# Antibody variants against a bacterial N-acetyltransferase domain-containing protein

A methionine on a target loop was the most distinctive residue of this site, touched by both chains of the starting antibody Fv. The target was a bacterial N-acetyltransferase domain-containing protein, and the surrounding surface mixed nonpolar side chains with acidic and basic ones. All structures and binding outcomes described here were computed, and none was measured.

Target sequence: MMIEVVNVTFEGENEQHIRSIRERVFINEQATSPEIEFDGLDNVAMHSLILCNGKPVGTGRILTDGHIGRIAILSDFRGQGLGAKIVLSLVQEAENKGYPRVYLGAQKHAIDFYVKLGFMPFGDEFLSAGIVHLSMEKTLR

Starting design: VH: QVQLVQSGAEVKKPGASVKVSCKAFGYNFKSYNYHWVRQAPGQGLEWVGWIYAQIDLAKYAQKFQGRVTMTRDTSISTAYMELSRLRSDDTAVYYCARMIRRGIEFTMAVWGQGTMVTVSS VL: DIQMTQSPSSVSASVGDRVTIACRASQDIGRKLNWYQQRPGKAPQLLIYAADILQSGVPSRFSGSGSGTDFTLTINSLQPEDFATYYCQQGYDVLFTFGGGTKLEIK

Numbering is sequential along each chain and follows no antibody scheme. Binder residues are marked VH or VL. Each mutant was compared with the parent sequence, meaning the highest-ranked design up to that point.

## 1. VL G30K

VL G30, in CDR-L1, only grazed target R141. With lysine there, predicted affinity was about the same, and the change was not kept. VL K30 formed a salt bridge with target E95 and lay against R141. Meanwhile VL Y92 lost target R141, and VH I104 and F106 lost target T139, so gains and losses may have cancelled.

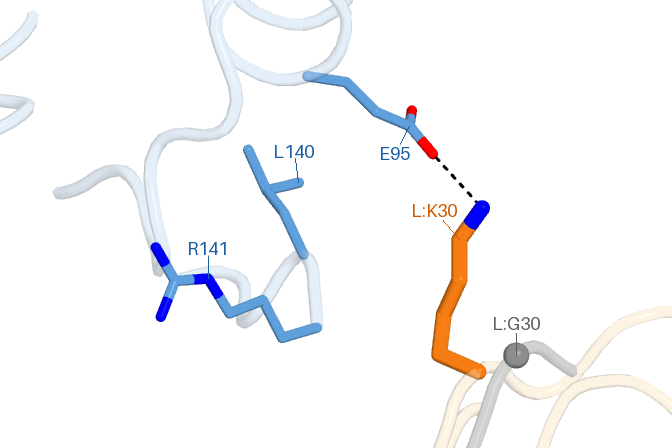
VL G30K, with the old residue in gray, the new one in orange, and target E95, L140 and R141 in blue. Each close-up shows one of several predicted models, with close polar atoms joined by dashes; the discussion ignores those that don't recur across predictions.

## 2. VH Q54K

In CDR-H2, VH Q54 rested against target D124. The mutant ranked level with the parent sequence, which stayed in place. The lysine touched target G123 and made a salt bridge with D124. The charge pair perhaps earned little more than it cost to strip water from both partners.

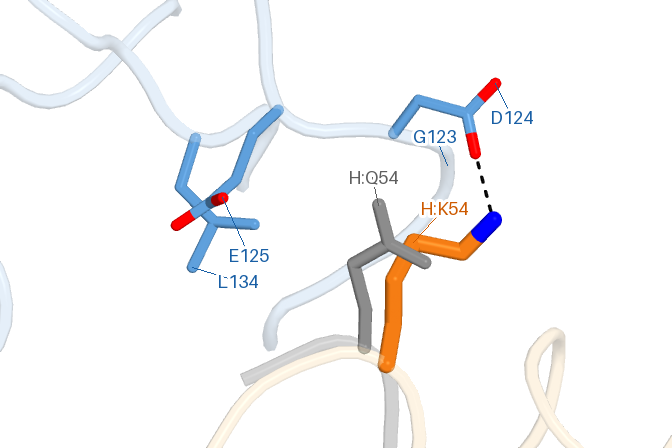
VH Q54K beside target G123, D124, E125 and L134.

## 3. VH Y52F

The ring of VH Y52, also in CDR-H2, contacted target P121, F122 and L134, and the residue hydrogen-bonded to the G123 backbone. Removing its hydroxyl was predicted to be damaging, so tyrosine stayed. Phenylalanine preserved the ring contacts but lost the hydrogen bond. That loss was the likely cause, and a new bond from VH N33 to the target P121 backbone apparently did not compensate.

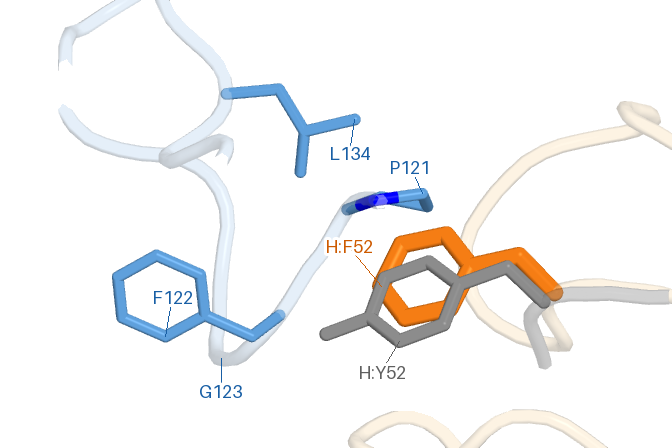
VH Y52F with target P121, F122, G123 and L134.

## 4. VL K32Q

VL K32, in CDR-L1, leaned on target T139 and hydrogen-bonded to the L140 backbone. Glutamine was predicted to be tolerated, without gain, and was not adopted. It still touched target T139 but lacked the backbone bond, which seemed dispensable in this setting.

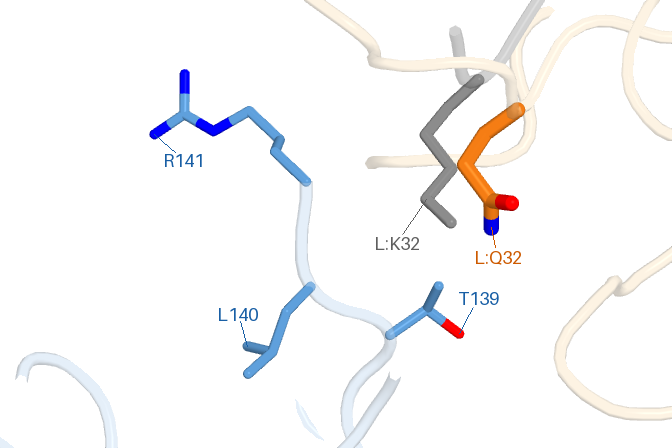
VL K32Q near target T139, L140 and R141.

## 5. VH L57F

VH L57 reached from CDR-H2 to I111 on a target helix. The phenylalanine mutant ranked higher and became the parent sequence. Its ring spanned target I111, D112 and V115, and VH W50 now met target V115 too. The broader side chain probably buried more of the helix's nonpolar face.

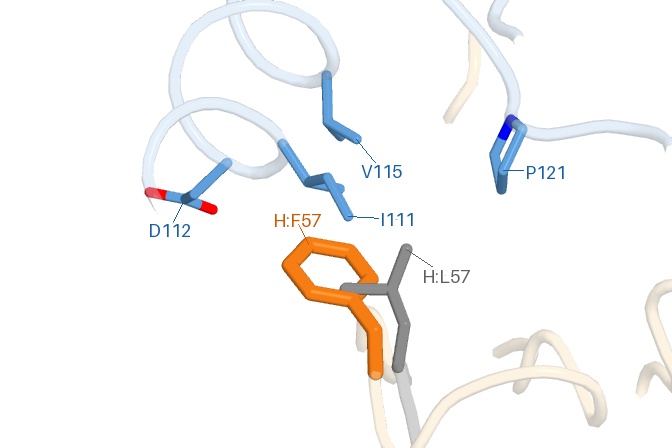
VH L57F with target I111, D112, V115 and P121.

## 6. VL K32Q

In the parent sequence carrying VH F57, VL K32 still touched target T139 and bonded to the L140 backbone. Predicted affinity was lower with glutamine, and lysine was retained. The backbone bond disappeared, as did the contact between VH F106 and target T139. Both had also been lost in mutant 4, so the contacts did not explain the different outcome.

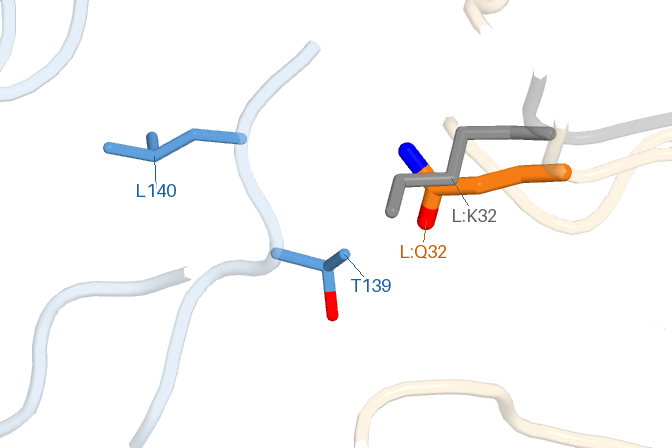
VL K32Q beside target T139 and L140.

## 7. VH R101K

VH R101, in CDR-H3, formed a salt bridge with target E137 while lying near a like charge, the target's own R101. Lysine was predicted to be strongly advantageous and was carried forward.

VH K101 kept the salt bridge and gained contact with target F122, although the like charge remained close. Hydrogen bonds also appeared from VH N33, Y52 and Q54 to the backbone of target P121, F122 and G123, respectively. Replacing the wide guanidinium with a compact amine may have let VH settle more closely along this loop.

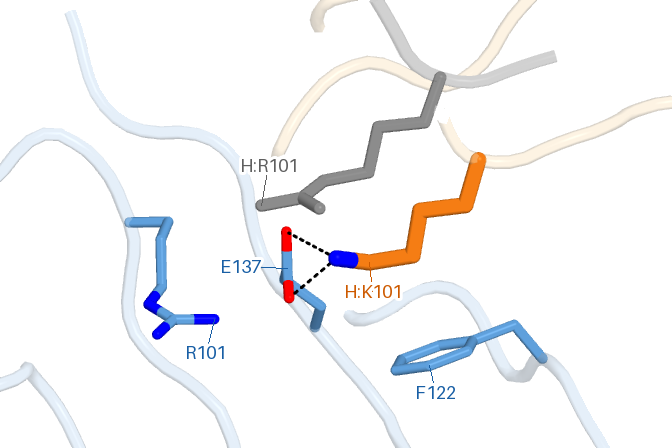
VH R101K among target R101, F122 and E137.

## 8. VH F106G

VH F106, in CDR-H3, lay against target M120, F122 and E137. The glycine mutant ranked far worse and was set aside. Its complex could not be modelled reliably, leaving its contacts unknown. Deleting the ring plausibly left a gap at the interface and loosened the loop.

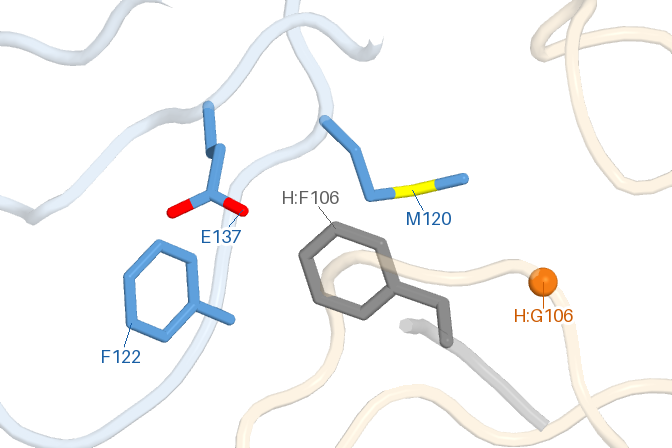
VH F106G laid onto the pose of the parent sequence, with target M120, F122 and E137.

## 9. VH D56G

VH D56, in CDR-H2, had no consistent contact with the target. Predicted affinity was much lower with glycine, so aspartate stayed. Glycine made no consistent contact either, but VH Y52 lost its hydrogen bond to target F122, and VH Q54 lost those to target G123 and D124. The aspartate may have held CDR-H2 in shape for its neighbours, a job for which flexible glycine is poorly suited.

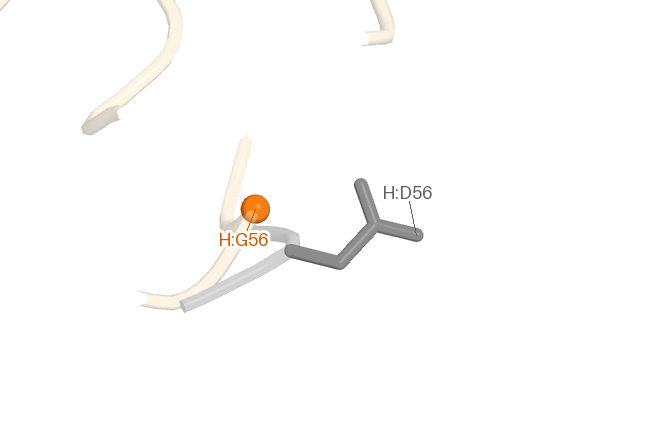
VH D56G, with no target residue close enough to be drawn.

## 10. VL G30K

VL G30 again just brushed target R141, now in a parent sequence carrying VH L57F/R101K. The mutant ranked better and became the new parent sequence. VL K30 paired with target E95 and rested on L140 and R141. VL K32 gained a hydrogen bond to target T139, while VL D28 and Y92 gave up contacts with target R141.

The salt bridge had also formed in mutant 1, so it could not alone explain the gain. The added contacts with target L140 and T139 may have tipped the balance in this background.

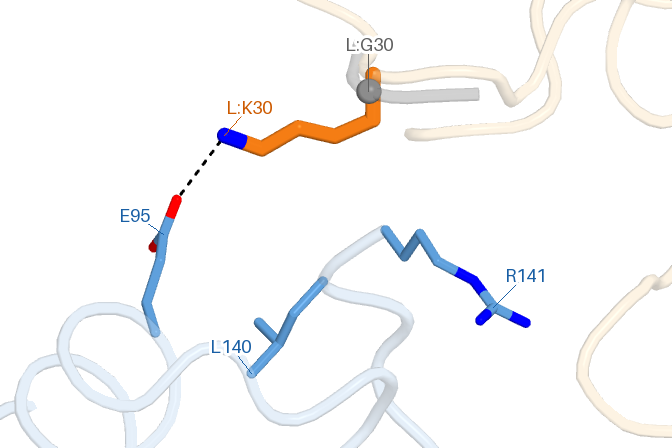
VL G30K with target E95, L140 and R141.

## 11. VH K101E

VH K101 touched target F122 and paired with E137, close to target R101. Reversing its charge was predicted to be severely damaging, and lysine was kept. No dependable model of the complex emerged. Glutamate might have attracted the target arginine, but trading a salt bridge for repulsion from target E137 probably mattered more.

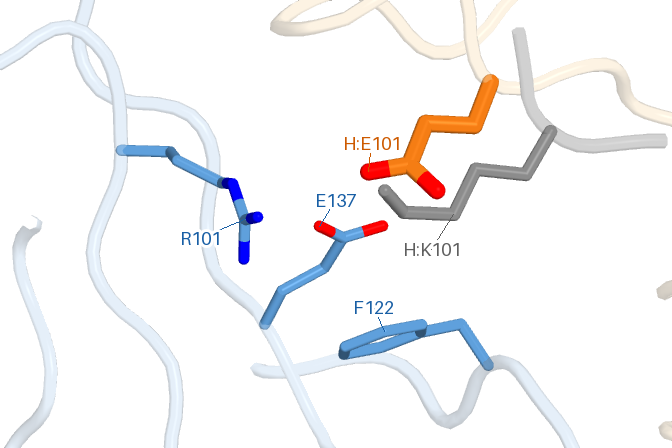
VH K101E with target R101, F122 and E137.

## 12. VL F96Y

VL F96, in CDR-L3, sat against target M120. With tyrosine the design ranked much lower, and the change was dropped. The new ring had no stable target contact, and the backbone bonds gained in mutant 7 were lost, though others formed elsewhere. A hydroxyl was probably hard to accommodate beside the nonpolar methionine and may have shifted the interface.

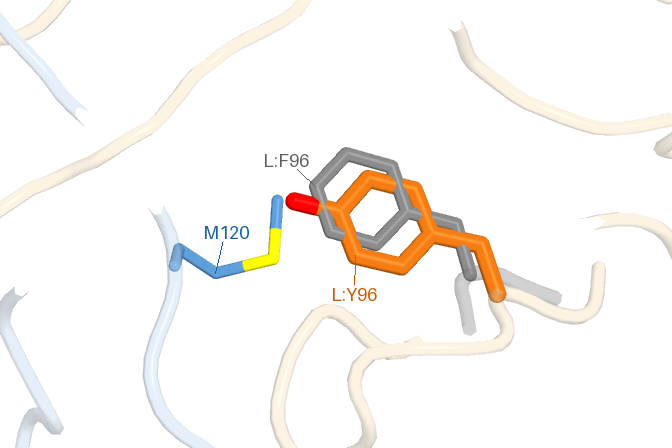
VL F96Y next to target M120.

## 13. VL K32Q

With VL K30 present, VL K32 both touched and hydrogen-bonded to target T139. Glutamine left predicted affinity essentially unchanged, and the parent sequence stood. It bonded to the backbone of target T139 and R141, which may have offset the loss of VH bonds to the target P121–G123 backbone. In none of the backgrounds tried had it outranked lysine.

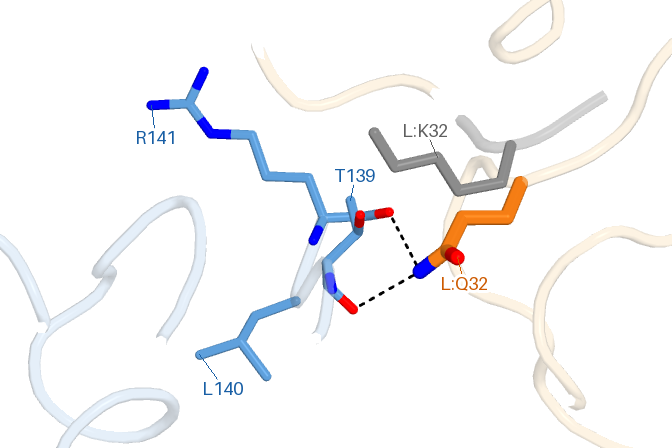
VL K32Q alongside target T139, L140 and R141.

## 14. VH F106V

The ring of VH F106 covered target M120, F122 and E137. Valine was predicted to be highly damaging and was not carried forward. It made only glancing contact with target E137, and VH Q54 lost its hydrogen bonds to target G123 and D124. Together with the glycine mutant, this suggested that the position needed the ring's reach, which a small nonpolar side chain could not supply.

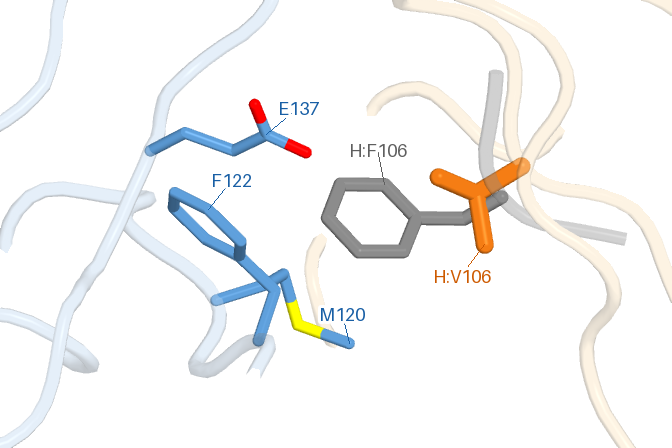
VH F106V with target M120, F122 and E137.

## What the predictions favored

The best design overall was mutant 10, carrying VH L57F/R101K and VL G30K. It ranked far better than the start, and its interface was predicted with confidence.

Final design: VH: QVQLVQSGAEVKKPGASVKVSCKAFGYNFKSYNYHWVRQAPGQGLEWVGWIYAQIDFAKYAQKFQGRVTMTRDTSISTAYMELSRLRSDDTAVYYCARMIKRGIEFTMAVWGQGTMVTVSS VL: DIQMTQSPSSVSASVGDRVTIACRASQDIKRKLNWYQQRPGKAPQLLIYAADILQSGVPSRFSGSGSGTDFTLTINSLQPEDFATYYCQQGYDVLFTFGGGTKLEIK

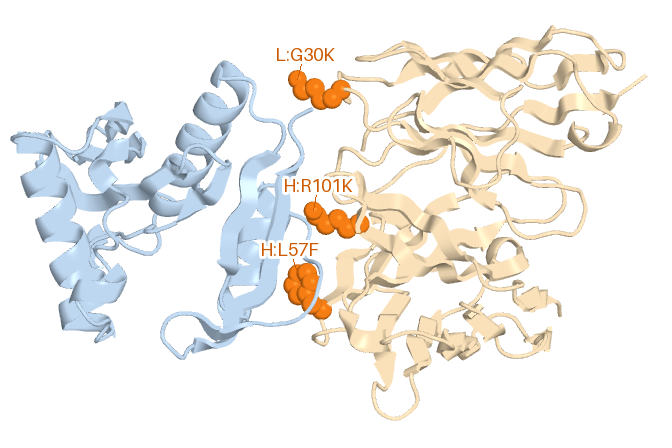
The whole final complex, with the target in pale blue, the binder in pale orange, and side chains that differ from the start as orange spheres.

The predictions favored aromatic side chains over the target's M120–F122 stretch: phenylalanine at VH 106 and VL 96, and tyrosine at VH 52, where the hydroxyl had a backbone partner. VH W50, VH M99 and VL V94 also contacted target M120 but were never varied. Against the target helix bearing I111 and V115, phenylalanine was preferred to leucine at VH 57.

Among charged residues, the predictions favored lysine at VH 101, facing target E137, and lysine at VL 30, facing target E95, once the VH changes were present. They also supported keeping VL K32 and the apparently structural VH D56.

The changes to avoid, by the same predictions, were small side chains at VH 106, a negative charge at VH 101, glycine at VH 56, an added hydroxyl at VL 96 and a missing one at VH 52. A new salt bridge alone did not guarantee higher predicted affinity.